# A nanobody interface with a bacterial DUF3846 domain

The starting design was a nanobody modelled against a bacterial DUF3846 domain-containing protein, which it met mainly through its CDR3 and CDR1 loops.

Target sequence: MKEEKIKVLALLPMELPKEIELDNTLEAMQKFVGGLIECITLSDTGSAVTLVCNDEGKLLGLPLNRPLWDGADVLAGPGFLAGCDNEGNLTSLPQSAMDFYKEKFRAFIIEI

Starting design: QVQLQESGGGLVQAGGSLRLSCTTSGFTRSIIALSWFRQAPGEEREFVGEILTPSGSTRYADSVKGRFTISRDNAKNTFYLQMNSLKTEDTAVYYCARLSFPIAGAEDPRYYHPWGQGTQVTVSS

Folding the sequences together gives this model.
């Protein structure tokens, strides 16, 4: 059953991770990332965690956010982490993943 | 920054078979599901079928069940639509598209981005 609002971990450039509530709709997510969305599975925690970000963030030159996969790639622009159920819907991020990623993403890319 | 390109369309007689390809490139890790749609002249894009990349699970529109099969070849970064027992009503431009917004049973085209350019399939009687 699809949640109407989900609790997610917001990742903004130059900001610490923040728990927020977001409407579970395409419109709200496109507004959050500033464009068309791209979804990427992260597997650090043993649970399926989805990173939602701007599909064209690097092409648009959006501010750099965090390195991904030990620096093999980089998140550009706003993004957030959500959970995923067995039916393919986005869900609230489980608290264990919330706590893990708050620590993992405490450090962000500093642009000078 | 995923790119999709369909190929394999053409003219085929009713009862025949055709295999379409959807070649993917760019950041293919973001392809969590790939769907085929089709559009006949004067009509809206119609969902044909979907494959989920993690599980390989598939589902199909009722109009094509048992005749069409979706598969993938990870080594070639390619998804396929095998179309058997073709009917004249299968005539359409066929598109592949990546599911952009995860939602169960997504058949609405607005949940998909990007789209391929399409390949024409024409089934003659």

Residues are numbered sequentially along each chain, not by an antibody scheme. In CDR3, Arg98 paired with target Glu38 and Asp55, while residues 100 to 104 ran from target Ile37 and Leu26 across to Asn89. CDR1 lay against target Glu38, Ile40 and Trp69. All structures and outcomes here were computed, not measured.

## The middle of CDR3

The first design changed binder phenylalanine 101, which lay against target Thr25, Leu26, Met29 and Ile37, to threonine. On this prediction, the change would make binding much weaker. No reliable pose emerged, but threonine was probably too small to cover this largely nonpolar patch.

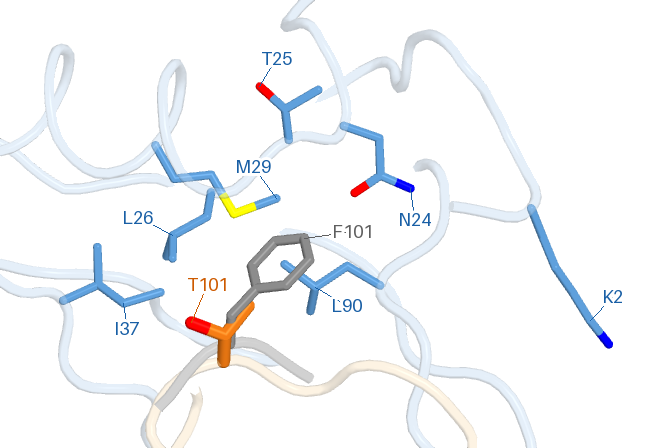
Phenylalanine 101 (old side chain, gray) to threonine (new, orange), with target residues (blue) including Leu26, Met29 and Ile37. In every panel, a dashed line is a polar contact in that particular model; the text goes by what most predictions agree on, which may be fewer bonds.

Changing phenylalanine 101 to leucine offered the same patch an aliphatic side chain. Predicted binding went down sharply, and the binder could not be placed with confidence. Hydrophobicity alone apparently could not replace the ring.

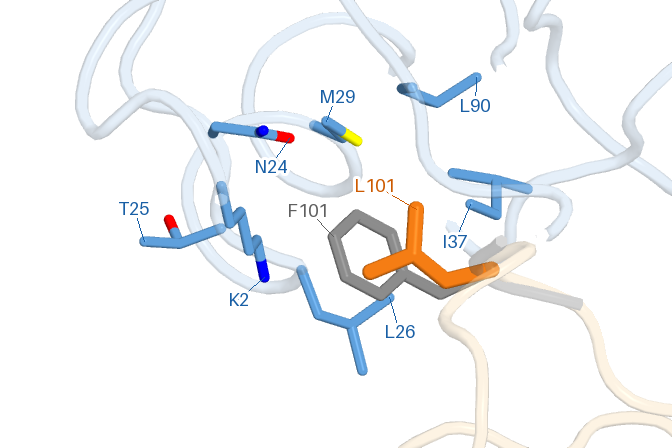
Phenylalanine 101 to leucine, with target Leu26, Met29 and Ile37.

Binder proline 102, in contact with target Cys39 and Leu90, was changed to methionine. In the model, this fell far short of the working design, still the starting sequence. The pose was uncertain; proline's rigid ring may have held the loop in shape.

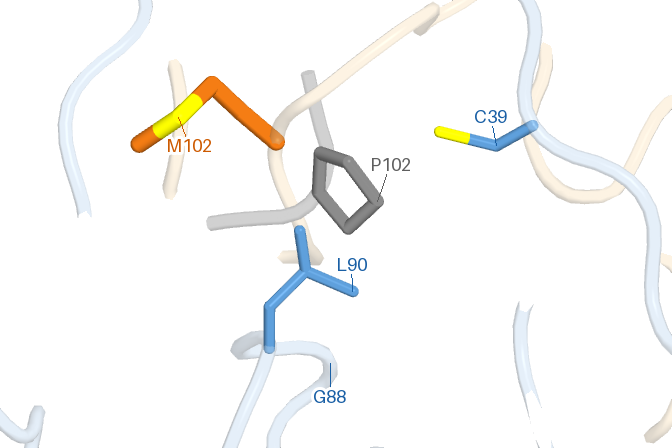
Proline 102 to methionine, laid onto the earlier pose, with target Cys39 and Leu90.

Next came isoleucine 103 to leucine. The isoleucine touched target Lys2 and shared a backbone hydrogen bond with target Gly88. The prediction was for weaker binding, with no dependable pose. Isoleucine's branching near the backbone may have suited the local conformation.

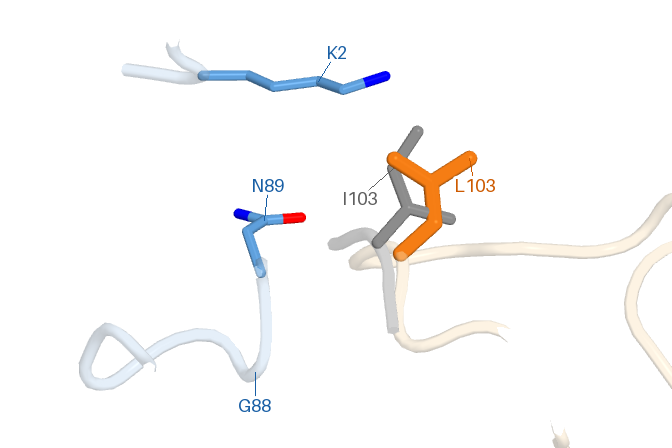
Isoleucine 103 to leucine, with target Lys2 and Gly88.

Another design changed phenylalanine 101 to tyrosine, over target Thr25, Leu26, Met29 and Ile37. Predicted binding went up, and this became the working design. Tyrosine kept those contacts and added hydrogen bonds to the side chain and backbone of target Asn24. Its hydroxyl probably found polar partners at the patch's rim without sacrificing the ring's packing.

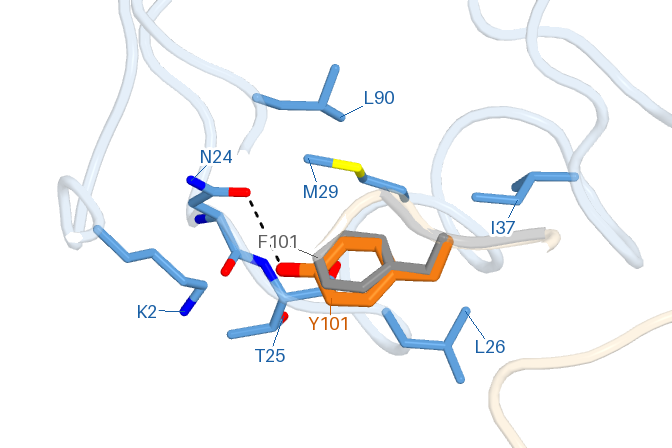
Phenylalanine 101 to tyrosine, with target Asn24, Leu26 and Met29.

## Around target Cys39 and Glu87

Binder isoleucine 32, which grazed target Cys39 and Thr41, was changed to valine. This underperformed the working design in the prediction. Valine made no lasting target contact, although binder His113 gained packing against target Asp55. The longer isoleucine may have helped fill the space beside the target strand.

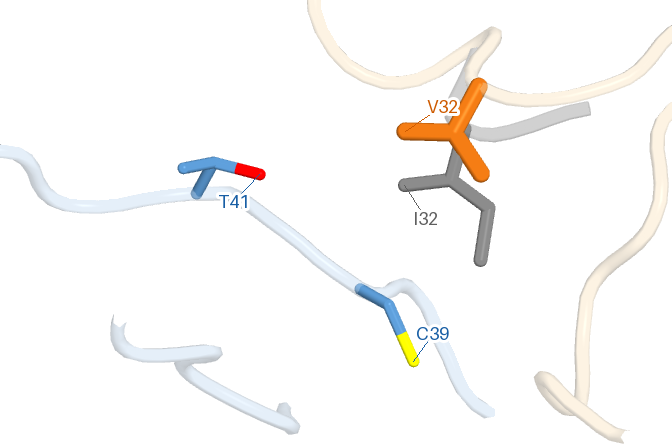
Isoleucine 32 to valine, with target Cys39 and Thr41.

Binder alanine 104 was changed to threonine. The alanine rested on target Glu87, its backbone hydrogen-bonded to target Asn89. As modelled, threonine would weaken binding greatly. No trustworthy pose resulted, so crowding by the branched side chain remained only a possibility.

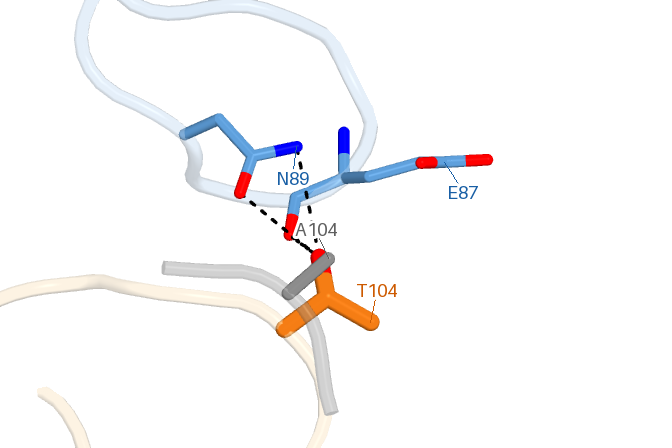
Alanine 104 to threonine, with target Glu87 and Asn89.

In CDR2, leucine 52, which had no consistent target contact, was changed to arginine. Computed binding rose, and Arg52 joined Tyr101 in the working design. Arginine only brushed target Glu87 and Gly88, but attraction to the glutamate's negative charge could have helped even without close contact.

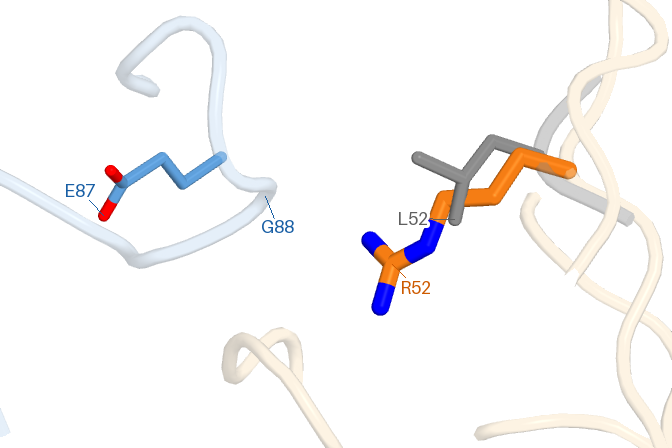
Leucine 52 to arginine, with target Glu87 and Gly88.

## CDR1 and CDR3 along the target's Ile37 strand

Binder serine 30, which sat against target Glu38, was changed to proline. The design ranked far below the working design in predicted binding. Proline merely skimmed target Trp69, and binder Phe27 lost its packing against target Glu38, Ile40 and Trp69. Binder Arg29 gained a salt bridge to target Glu38 and contact with Ile40, but approached the target's similarly charged Lys58. Proline probably forced CDR1 into a less suitable shape.

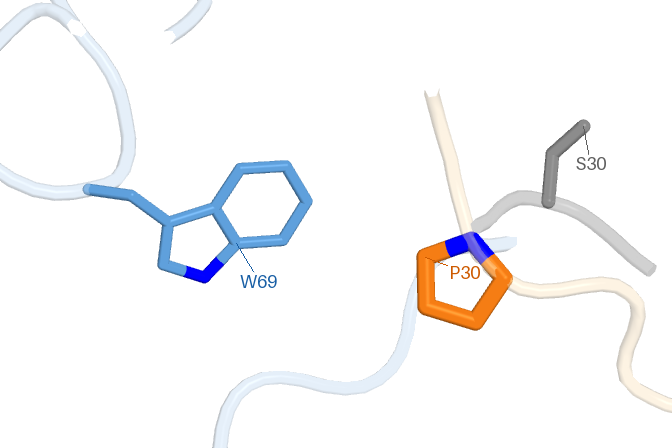
Serine 30 to proline, with the old binder laid onto the new pose beside target Trp69.

Binder tyrosine 101, which bonded to target Asn24 and covered the Leu26 patch, was changed to asparagine. On this prediction, binding would be far weaker, and the pose was unresolved. As with threonine and leucine, the missing aromatic ring was the likely cause, despite asparagine's ability to form hydrogen bonds.

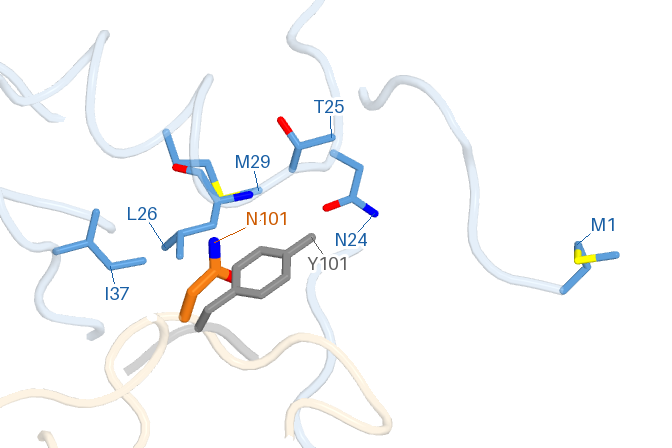
Tyrosine 101 to asparagine, with target Asn24, Leu26 and Met29.

Binder histidine 113, which touched target Leu36 and hydrogen-bonded to target Asp55, was changed to asparagine. Expected binding went down. Asparagine kept both interactions and added a hydrogen bond to the backbone of target Ile37, so the contacts did not explain the loss.

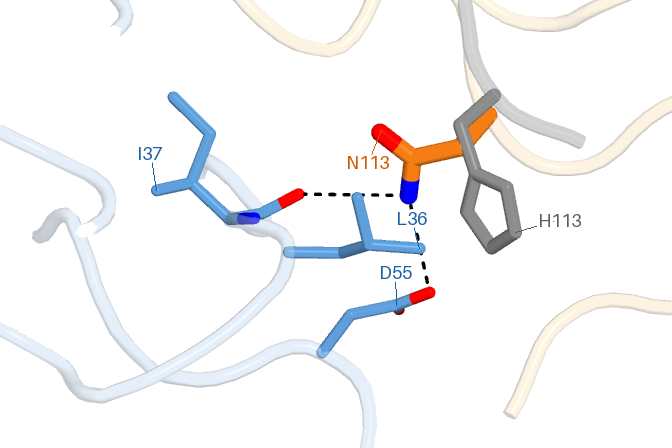
Histidine 113 to asparagine, with target Leu36, Ile37 and Asp55.

Binder arginine 98, salt-bridged to target Glu38 and Asp55, was changed to phenylalanine. The prediction put this far behind the working design and gave no reliable pose. A neutral ring presumably left the acidic pair without a compensating charge.

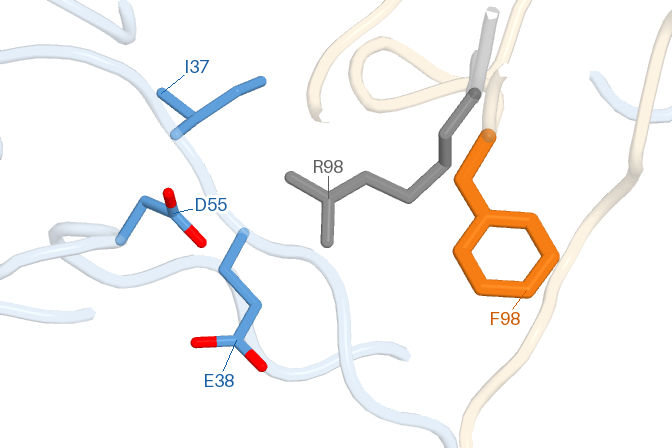
Arginine 98 to phenylalanine, with target Glu38 and Asp55.

Back in CDR1, serine 30, against target Glu38, was changed to tyrosine. By this calculation, binding would be weaker. Tyrosine reached target Ile40 and Trp69 and hydrogen-bonded to target Asp73, but binder Phe27 again lost its contacts. Together with the proline result, this suggested that dislodging Phe27 cost more than the new contacts returned.

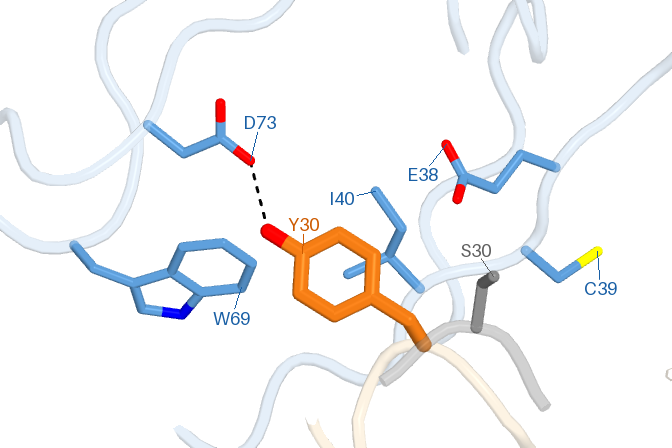
Serine 30 to tyrosine, with target Glu38, Ile40, Trp69 and Asp73.

## CDR2 and CDR3 between target Glu87 and Ile37

Binder arginine 52, lightly touching target Glu87 and Gly88, was changed to aspartate. Predicted binding fell. Aspartate held no stable contact with the target, and its negative charge may have been unwelcome near Glu87.

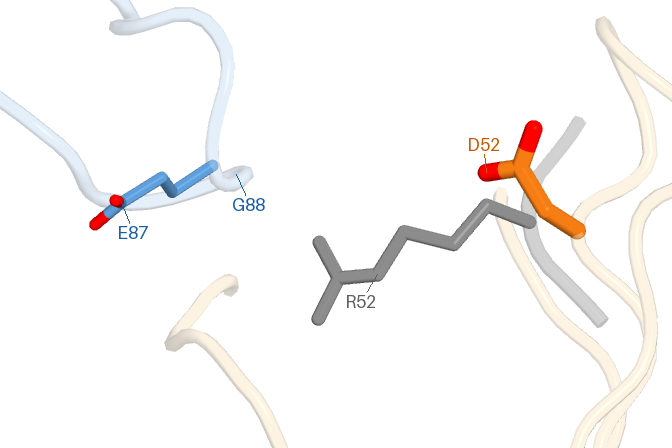
Arginine 52 to aspartate, with target Glu87 and Gly88.

Changing arginine 52 to serine put a small, neutral residue opposite the same target pair. This also trailed the working design in the model, with no persistent contact. Since leucine, aspartate and serine all ranked below arginine, its reach and positive charge probably offered more than simply avoiding repulsion.

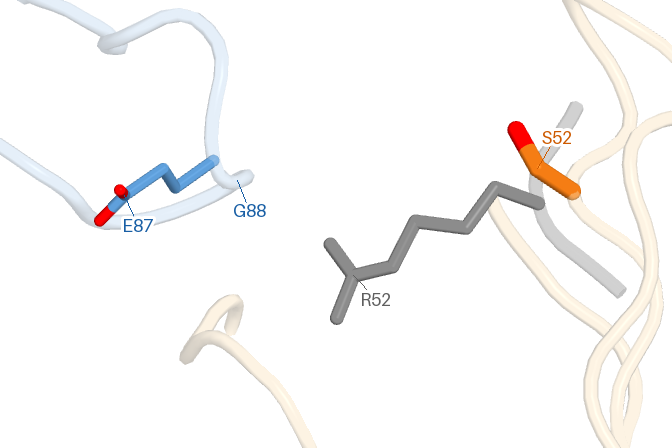
Arginine 52 to serine, with target Glu87 and Gly88.

Binder serine 100, hydrogen-bonded to the backbone of target Ile37, was changed to isoleucine. On this prediction, binding would be much stronger, and Ile100 entered the working design. It packed against target Ile37, and the surrounding contacts shifted. Binder Ile32 settled against target Cys39, while binder Arg52 formed hydrogen bonds to target Asn89 and the backbone of Glu87. In exchange, binder Tyr101 lost contact with target Ile37, binder Ile103 lost its backbone bond to target Gly88, and binder Ala104 left target Glu87. Burying more nonpolar surface plausibly helped, though the wider rearrangement may have contributed too.

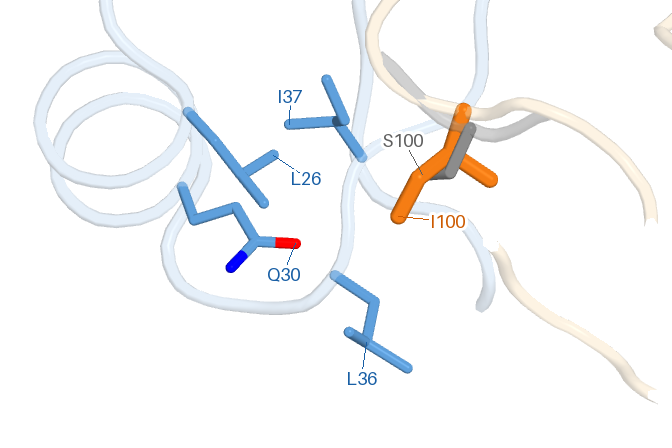
Serine 100 to isoleucine, with target Leu26, Gln30, Leu36 and Ile37.

Binder serine 55, which hydrogen-bonded to target Glu87, was changed to histidine. Modelled binding declined, and the serine was kept. Histidine found no steady partner, and binder Arg52 traded its bonds to target Glu87 and Asn89 for bonding to the Gly88 backbone. Binder Ile103 regained its bond to target Gly88, binder Arg29 reached target Ile40, and binder Gln1 left target Leu59. The bulkier ring probably disturbed the hydrogen bond network around target Glu87.

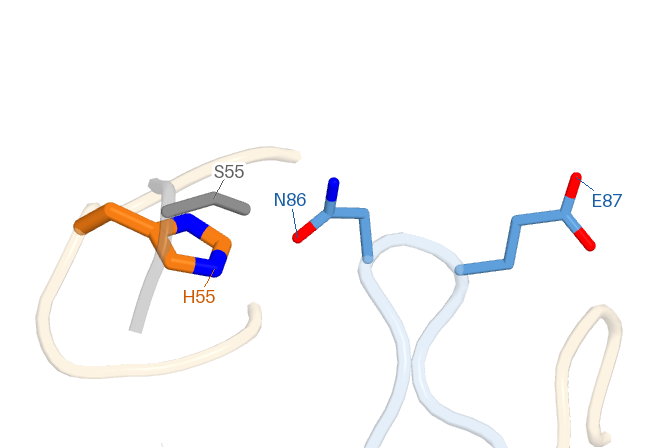
Serine 55 to histidine, with target Asn86 and Glu87.

## The whole interface

The best design combined leucine 52 to arginine, serine 100 to isoleucine and phenylalanine 101 to tyrosine. It had a confidently modelled interface and was predicted to bind far better than the start.

Final design: QVQLQESGGGLVQAGGSLRLSCTTSGFTRSIIALSWFRQAPGEEREFVGEIRTPSGSTRYADSVKGRFTISRDNAKNTFYLQMNSLKTEDTAVYYCARLIYPIAGAEDPRYYHPWGQGTQVTVSS

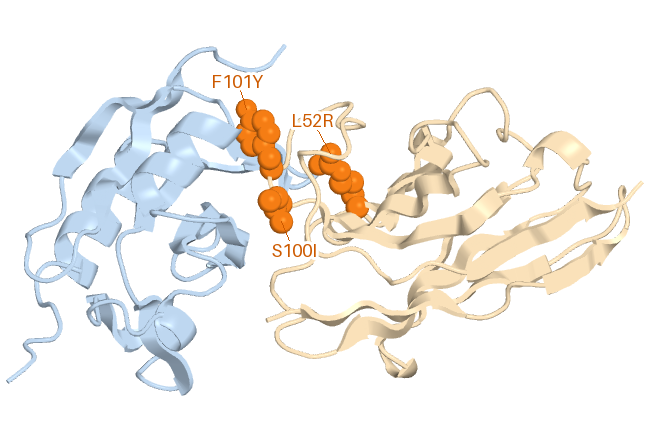
The final complex, with the target pale blue, the binder pale orange and side chains that differ from the start as orange spheres.

Against this target, the predictions favored a CDR3 that matched both charge and shape: arginine at 98 for target Glu38 and Asp55, nonpolar isoleucine at 100 for target Ile37, and an aromatic ring at 101 over target Leu26 and Met29, preferably tyrosine to reach Asn24. Binder Pro102, Ile103, Ala104 and His113 each outranked the single alternative tried.

In CDR2, they favored a long, positive arginine at 52 and a small, hydrogen-bonding serine at 55, both facing target Glu87. In CDR1, they favored isoleucine at 32 and serine at 30, with Phe27 left against target Glu38, Ile40 and Trp69. The changes to avoid, on these predictions, were removing the ring at 101 or the positive charge at 52 or 98, replacing the proline at 102, adding bulk at 55 or 104, and gaining CDR1 contacts at the expense of Phe27.